# Designing a minibinder against phage integration host factor

The target, phage integration host factor: MSKDKTMNRTDVARAISQYTGYRMKDVLAILQMEDEVITQAISQGISIKNHKLWKLNIKKKPEKVAWDGISKKTFIQPEKYVVKFVPLSRLKEAIDTYNEEND

The starting design, an 85-residue minibinder: DEEDEEEDDEIFRRAEAEARRFASGENSELLRKYIEELRNSRDMSNKEIANIVVEAMLRLGVYDLDFVRAMLLAAIALRRRRRRD

Folding the sequences together gives this model.
């Protein structure tokens, strides 16, 4: 049961508001604007780092020949950019703690 | 009211100081210009604020969310002052 808990944006904002004393309305606005900054930055080819927690890296995947299982033939998969989520040390440590408590 | 103004001024001051940690030399002047752009707009939408922050990221070469959060906090503090008028 505890493994199914998920915090949404409102839950995060409430925790921040309680911790800092900032109003919920202002915290929500900041979180929403941060999402907009991330989206706009990615659309412009900008990778983003959240210090020690994660990075969003934009990686170029080269053109390659791929198999289409439906048509039973190969096709050219064009070169494209993708976003890679890269967990960093603080997230790796956090999940290690959880694993230790659930071994 | 005067206490609210002082609180918003302190929030802005701390946010600006945090943002300045990411800029030195010529980049300090660029950052000052972006902060002034935030200060000079009375009716800036969330999307417009986000655009300014992204442009600042590109021009300063700063891609850290700590910088983004400092700029957004500064913008919110400035917007709160305007709405009291």
């Amino acid at each position: 049961m505890s493994k199914d808990k998920t915090m949404n944006r409102t839950d995060v904002a409430r925790a921040i508001s309680q911790y800092t004393g900032y109003r919920m309305k202002d915290v929500l606005a900041i979180l929403q604007m941060e999402d907009e900054v991330i989206t706009q930055a990615i659309s412009q080819g900008i990778s983003i780092k959240n210090h020690k927690l994660w990075k969003l890296n934009i990686k170029k995947k080269p053109e390659k020949v791929a198999w289409d299982g439906i048509s039973k033939k190969t096709f050219i998969q064009p070169e494209k950019y993708v976003v890679k989520f890269v967990p960093l040390s603080r997230l790796k440590e956090a999940i290690d703690t959880y694993n230790e408590e659930n071994d | 009211d005067e206490e609210d103004e002082e609180e918003d001024d302190e929030i802005f001051r701390r946010a600006e100081a945090e943002a300045r940690r990411f800029a030195s030399g010529e980049n300090s002047e660029l950052l000052r210009k972006y902060i002034e752009e935030l200060r000079n707009s009375r009716d800036m939408s969330n999307k417009e604020i986000a655009n300014i922050v992204v442009e600042a990221m590109l021009r300063l070469g700063v891609y850290d969310l700590d910088f983004v959060r400092a700029m957004l906090l500064a913008a919110i503090a400035l917007r709160r002052r305007r709405r009291r008028d």

The site runs along a target helix, past Asp26, Met33, Glu34 and Val37, and takes in neighboring loop and strand residues, including Tyr22, Arg23 and Ile46 to Asn50. The binder faces it mainly with helices 3 and 4 and the loop between them. All structures and binding effects here are computed; none is measured.

Each design is made from, and compared with, the best one so far, called the working design. Mutations always refer to the binder.

## 1. R83E

Problem: Arg83, in helix 4, sits near the like-charged target Lys25. Explain briefly how R83E changes predicted binding.

Solution: It boosts predicted binding, and this becomes the working design. Glu83 only grazes Lys25, so the gain probably comes from relieving repulsion.

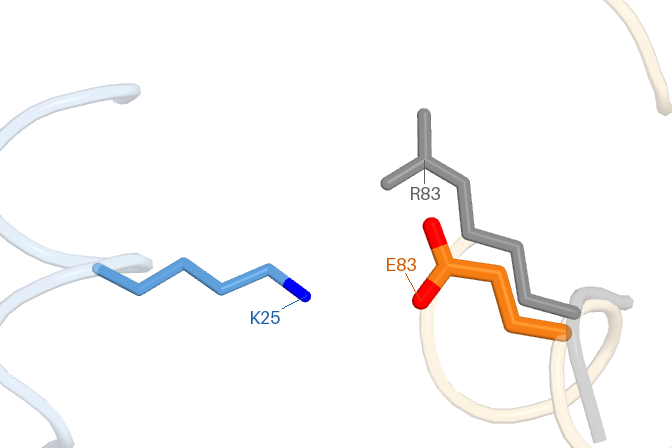
R83E beside target Lys25, with the old side chain gray, the new one orange and target residues blue. Only one of the repeated predictions is pictured each time, with dashes for its possible hydrogen bonds; some don't hold up in repeat predictions, and the text doesn't count them.

## 2. N46F

Problem: Asn46, in helix 3, rests against target Met33. Does N46F hurt predicted binding?

Solution: Yes, it is predicted to hurt, so Asn46 stays. Phe46 reaches target Ala29 and Gln32 as well as Met33, while binder Leu72 loses target Ile30. The contacts offer no clear explanation.

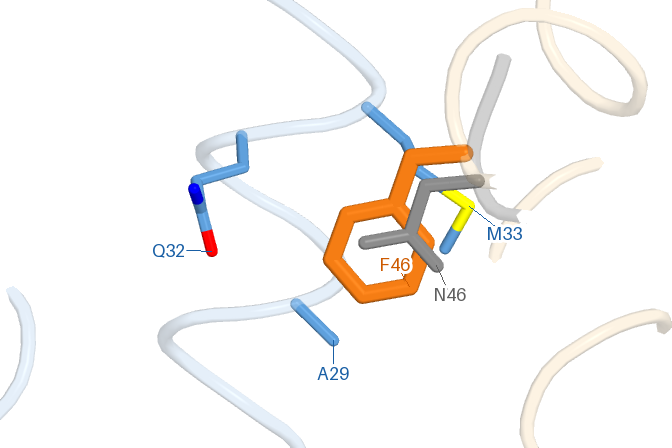
N46F with target Ala29, Gln32 and Met33.

## 3. L58N

Problem: Leu58, in helix 3, touches target Ile46. How should L58N rank against the working design?

Solution: About level in predicted binding, and it is not adopted. Asn58 trades the nonpolar contact for a hydrogen bond to target Gln44, apparently an even exchange.

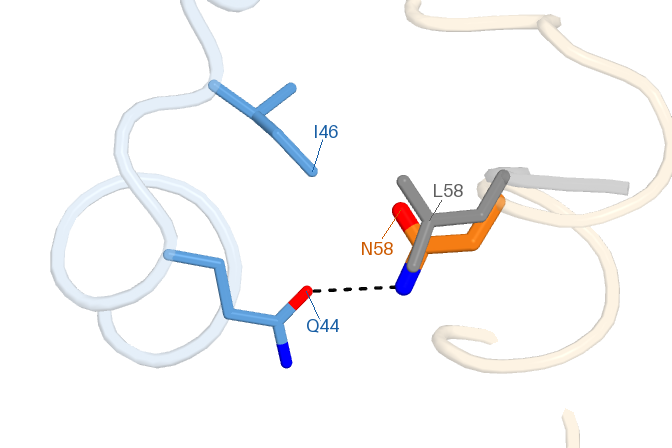
L58N with target Gln44 and Ile46.

## 4. L65A

Problem: Leu65, in helix 4, nestles among target Glu34, Ile38, Ile48, Asn50 and Trp54, and its backbone hydrogen-bonds to that of target Lys49. What happens to binding with L65A?

Solution: Predicted binding gets much weaker, so Leu65 stays. Ala65 retains only the backbone bond and the Asn50 contact. A methyl group probably leaves this largely hydrophobic pocket underfilled.

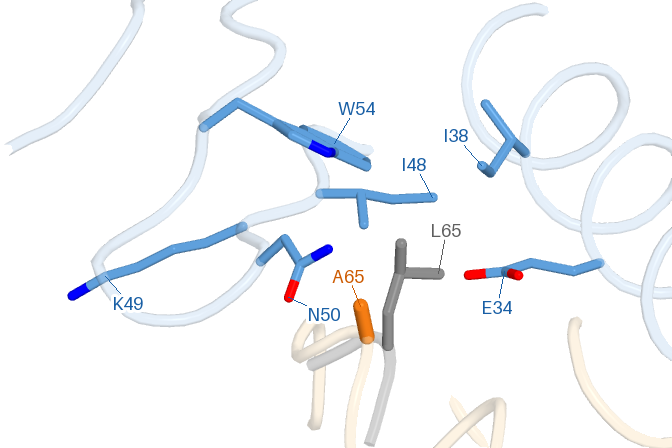
L65A with target Glu34, Ile38, Ile48, Lys49, Asn50 and Trp54.

## 5. L65Y

Problem: Explain how L65Y, which puts an aromatic ring among the same target residues, changes predicted binding.

Solution: It sharply erodes predicted binding and is dropped. Tyr65 keeps leucine's packing partners and hydrogen-bonds to target Glu34. However, binder residues 63 and 65 both lose their backbone bonds to target Lys49, and binder Arg69 loses its salt bridge to Glu34. The ring seems too bulky to let its neighbors seat properly.

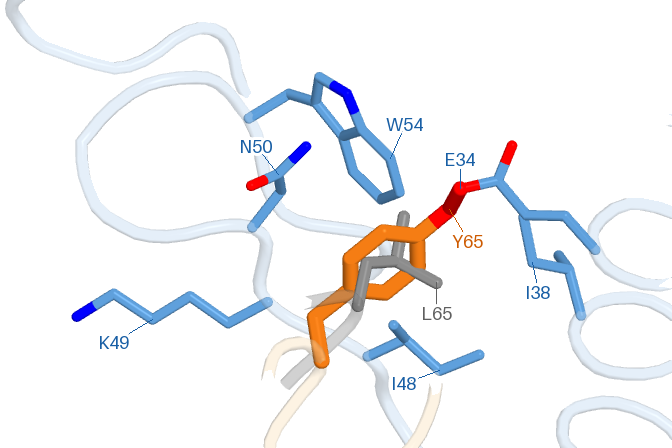
L65Y with target Glu34, Ile38, Ile48, Lys49, Asn50 and Trp54.

## 6. I11P, R69V and R80Y

Problem: Ile11, in helix 1, touches target Tyr22. In helix 4, Arg69 forms a salt bridge with target Glu34 and a hydrogen bond with Asn50, while Arg80 pairs with target Asp26, close to Arg23. Do I11P, R69V and R80Y together hurt binding?

Solution: Yes, the predicted loss is large, and none is kept. Pro11 makes no stable contact, Val69 hardly reaches Glu34, and Tyr80 lies against Arg23 and Asp26. Losing two salt bridges and putting proline in a helix could each contribute.

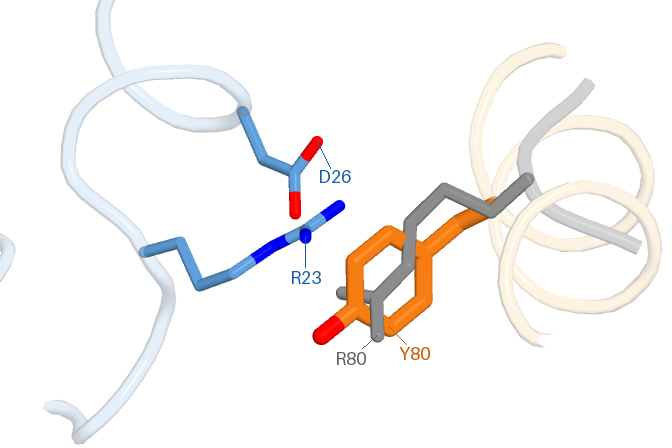
R80Y with target Arg23 and Asp26.

## 7. L72E

Problem: Leu72, in helix 4, lies against target Ile30, Met33 and Glu34. Where should L72E rank against the working design?

Solution: Far below it in predicted binding, so Leu72 stays. Glu72 hydrogen-bonds to the Glu34 backbone but loses Ile30 and brings two negative charges together. Repulsion and the cost of burying a charge are the likely causes.

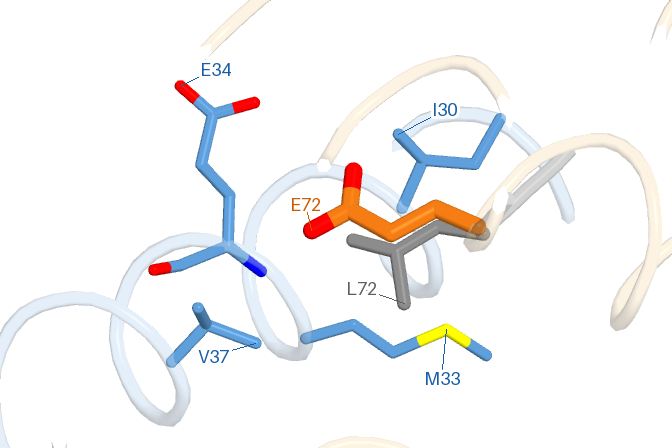
L72E with target Ile30, Met33, Glu34 and Val37.

## 8. R69I

Problem: Arg69 links target Glu34 and Asn50. What happens to binding with R69I alone?

Solution: Predicted binding weakens, so Arg69 stays. Ile69 still touches Glu34 but can form neither the salt bridge nor the hydrogen bond, suggesting that arginine's charged tip matters here.

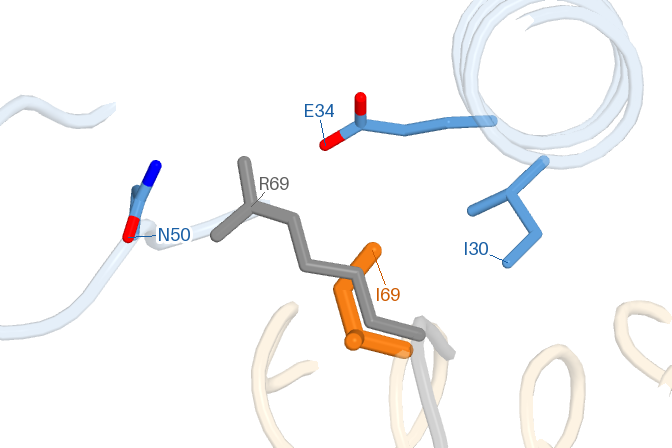
R69I with target Ile30, Glu34 and Asn50.

## 9. R80F

Problem: Arg80 pairs with target Asp26 but sits near the positive target Arg23. Explain how R80F changes predicted binding.

Solution: It erodes predicted binding and is set aside. Phe80 rests on Asp26 without a salt bridge. That attraction apparently outweighs the repulsion from Arg23.

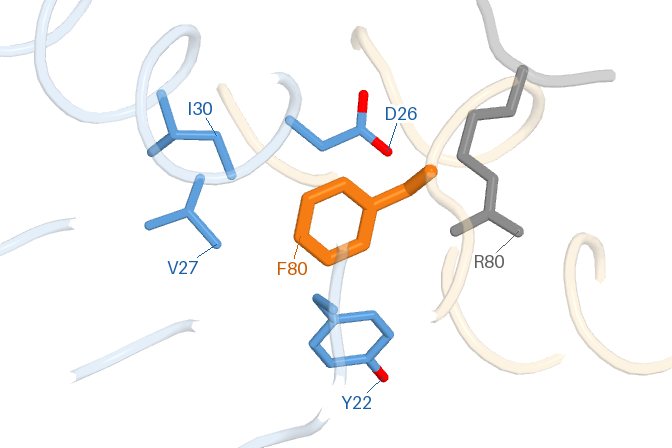
R80F with target Tyr22, Asp26, Val27 and Ile30, the old binder overlaid on the new pose.

## 10. R69G, L72A and L73N

Problem: Along helix 4, Arg69 engages target Glu34 and Asn50, Leu72 covers target Ile30, Met33 and Glu34, and Leu73 touches target Tyr22. Do R69G, L72A and L73N together hurt binding?

Solution: Yes, predicted binding falls steeply, and all are discarded. The binder cannot be placed reliably, so its new contacts are unknown. Stripping so much from one helix face plausibly undermines the interface, though no single mutation can be blamed.

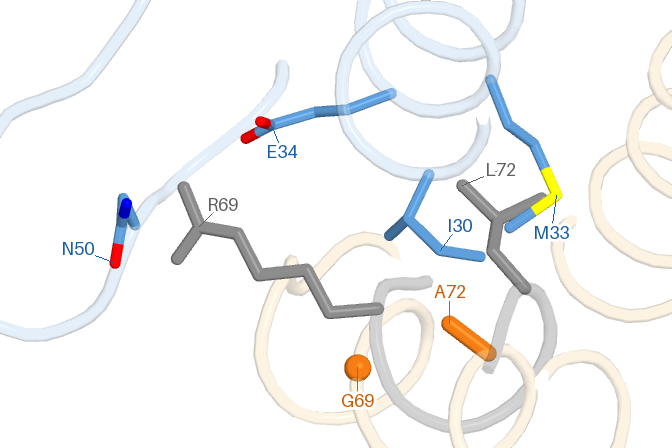
L72A and R69G with target Ile30, Met33, Glu34 and Asn50.

## 11. I76L

Problem: Ile76, in helix 4, contacts target Asp26, Ile30 and Met33. How should I76L rank against the working design?

Solution: Roughly level in predicted binding, so Ile76 stays. Leu76 loses Met33 but keeps the other two, suggesting some freedom of shape for an aliphatic side chain.

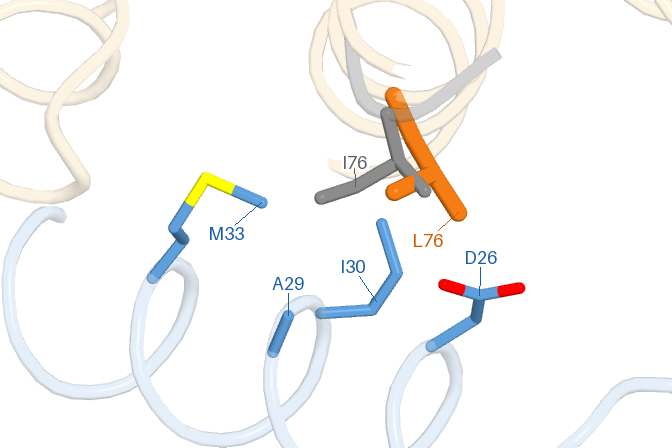
I76L with target Asp26, Ala29, Ile30 and Met33.

## 12. M57Y, L58N and Y63N

Problem: In helix 3, Met57 brushes target Val37 and Ile48, and Leu58 touches target Ile46. The loop's Tyr63 also touches Ile46 and shares a backbone hydrogen bond with target Lys49. What happens with M57Y, L58N and Y63N together?

Solution: Predicted binding improves, and all three enter the working design. Tyr57 lies against target Ile46 and Ile48 and hydrogen-bonds to the Ser47 backbone. Asn58 touches Ile46, while Asn63 only skims Lys49. This design alone cannot show which mutation helps.

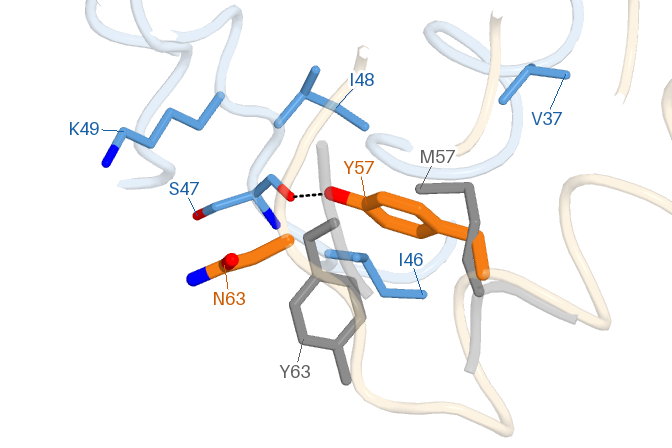
M57Y and Y63N with target Val37, Ile46, Ser47, Ile48 and Lys49.

## 13. N46H

Problem: Binder Asn46 still touches target Met33. Explain how N46H changes predicted binding.

Solution: It leaves predicted binding about as is and is not adopted. His46 keeps Met33, reaches target Ala29 and hydrogen-bonds to target Gln32. A polar ring may suit this spot better than phenylalanine does, but the added contacts bring no evident gain.

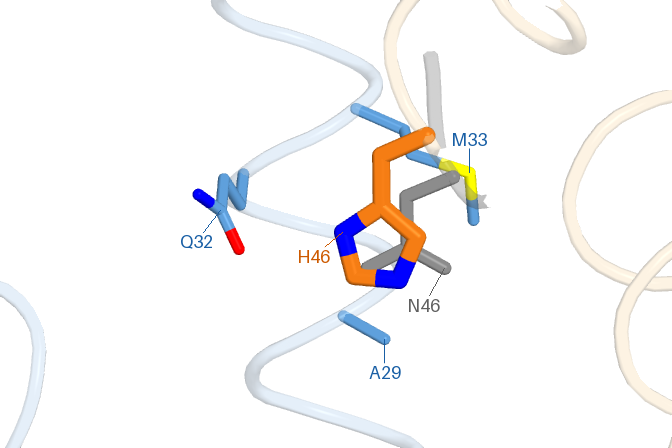
N46H with target Ala29, Gln32 and Met33.

## 14. I11Y

Problem: Ile11, in helix 1, meets the target at Tyr22. Does I11Y hurt binding?

Solution: Yes, heavily, according to the prediction, so Ile11 stays. Tyr11 keeps Tyr22 and hydrogen-bonds to target Asp26, but binder Leu73 loses Tyr22 and binder Ile76 loses target Met33. The larger side chain may push helix 4 out of position.

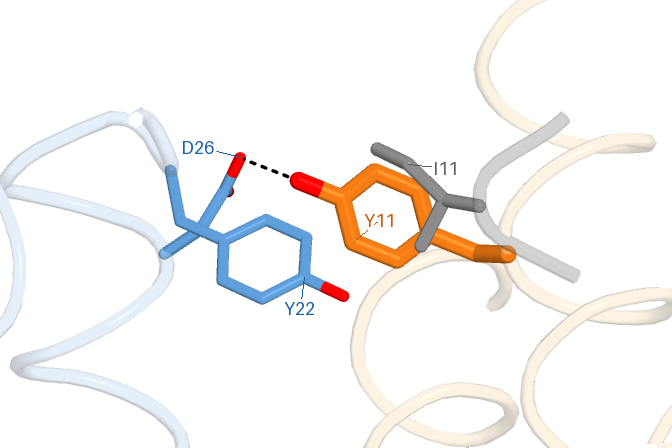
I11Y with target Tyr22 and Asp26, the old binder overlaid on the new pose.

## 15. N46D, N51Y and L65K

Problem: In helix 3, Asn46 touches target Met33 and Asn51 hydrogen-bonds to target Gln40. Leu65 occupies the pocket by target Trp54. How should a design with N46D, N51Y and L65K rank?

Solution: Far below the working design in predicted binding, and it is dropped. No trustworthy pose emerges. A charged lysine in the hydrophobic pocket is a likely culprit, but the three effects cannot be separated.

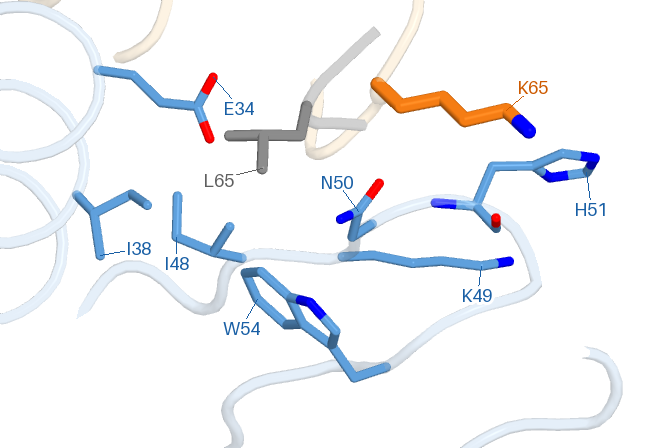
L65K with target Glu34, Ile38, Ile48, Lys49, Asn50, His51 and Trp54, the variant overlaid on the earlier design's pose.

## 16. Y57M

Problem: Tyr57 contacts target Ile46 and Ile48 and hydrogen-bonds to the backbone of target Ser47. What happens if Y57M restores methionine?

Solution: Predicted binding improves, giving a new working design. Met57 makes only glancing contacts, but binder Asn63 now hydrogen-bonds to the backbones of target Ser47 and Lys49. Tyrosine may have been crowding the loop away from that strand. Since L58N alone makes little difference, Y63N probably helps, although it is never tested by itself.

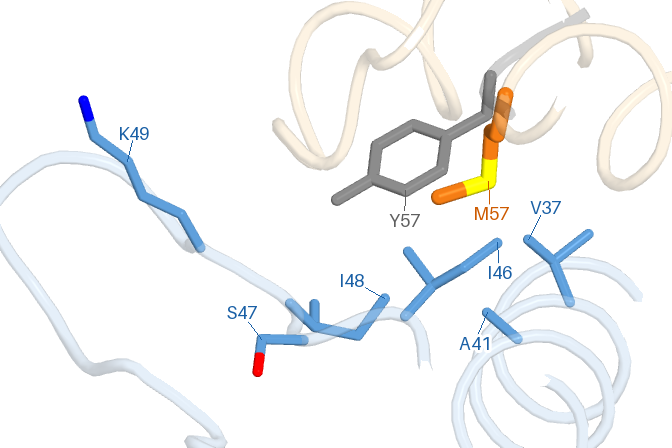
Y57M with target Val37, Ala41, Ile46, Ser47, Ile48 and Lys49.

## 17. D64T, R80S and E83P

Problem: The loop's Asp64 grazes target Lys49. Arg80 forms a salt bridge with target Asp26, and Glu83 now forms one with target Arg23. Explain how D64T, R80S and E83P together change predicted binding.

Solution: They erode it severely in the prediction, and none is kept. Thr64 still grazes Lys49, Ser80 hydrogen-bonds to Arg23 and Asp26, and Pro83 has no lasting contact. Both salt bridges vanish and proline may distort helix 4; either could contribute.

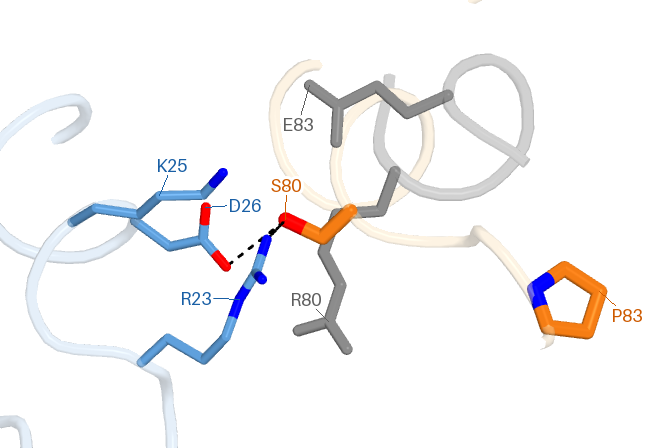
R80S and E83P with target Arg23, Lys25 and Asp26.

## 18. N51A, L73I and I76V

Problem: Asn51 hydrogen-bonds to target Gln40, Leu73 touches target Tyr22, and Ile76 contacts target Asp26, Ile30 and Met33. Do N51A, L73I and I76V together hurt binding?

Solution: No, predicted binding is essentially unchanged, and the working design stands. Ala51 and Ile73 only brush Gln40 and Ile30, respectively, while Val76 keeps Asp26 and Ile30. The lost contacts may be minor, or offset by gains elsewhere, such as a salt bridge from binder Glu83 to target Lys25.

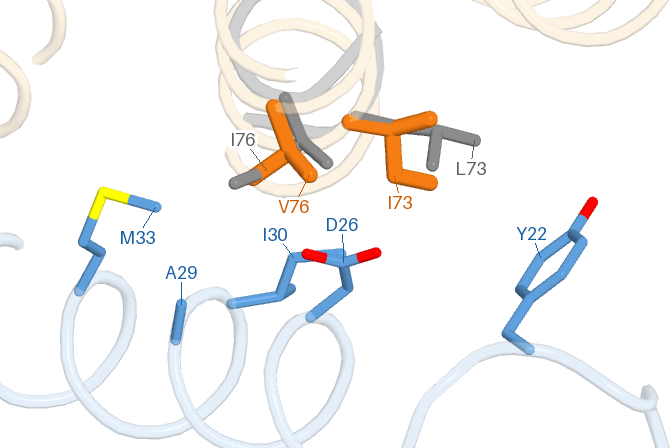
I76V and L73I with target Tyr22, Asp26, Ala29, Ile30 and Met33.

## What this target wants from a binder

The best design overall is design 16: DEEDEEEDDEIFRRAEAEARRFASGENSELLRKYIEELRNSRDMSNKEIANIVVEAMNRLGVNDLDFVRAMLLAAIALRRRRERD

It carries L58N, Y63N and R83E, has a confidently modelled interface, and is predicted to bind far better than the starting design.

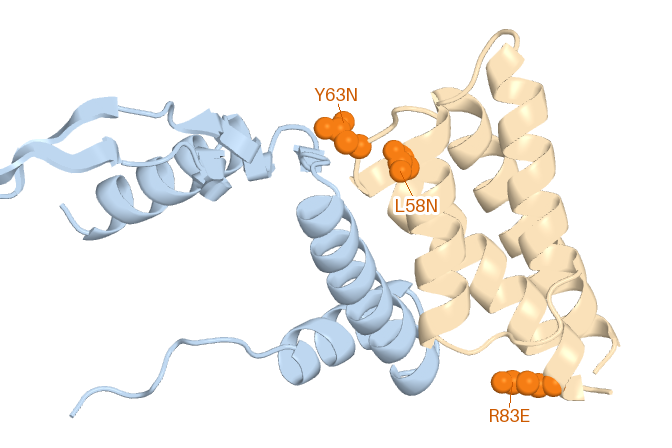
The final complex, with the target pale blue, the binder pale orange and side chains that differ from the start as orange spheres.

The predictions favor a hydrophobic center on binder helix 4. Leu65 fits the pocket by target Ile38, Ile48 and Trp54, where alanine seems too small and tyrosine too large. Leu72 covers target Ile30 and Met33, while position 76 tolerates other aliphatic residues. From helix 3, Val53 and Val54 rest on target Val37.

Around that center, they favor complementary charges: binder Arg69 against target Glu34, binder Arg80 against target Asp26, and binder Glu83 near target Arg23 and Lys25. In the loop, they favor Asn63 bonding to the target backbone, with methionine rather than tyrosine nearby at 57.

They disfavor glutamate at binder position 72, tyrosine at 11, phenylalanine at 46, and nonpolar replacements for Arg69 or Arg80. Extra contacts at one position are no guarantee of better predicted binding, especially when neighboring residues lose theirs.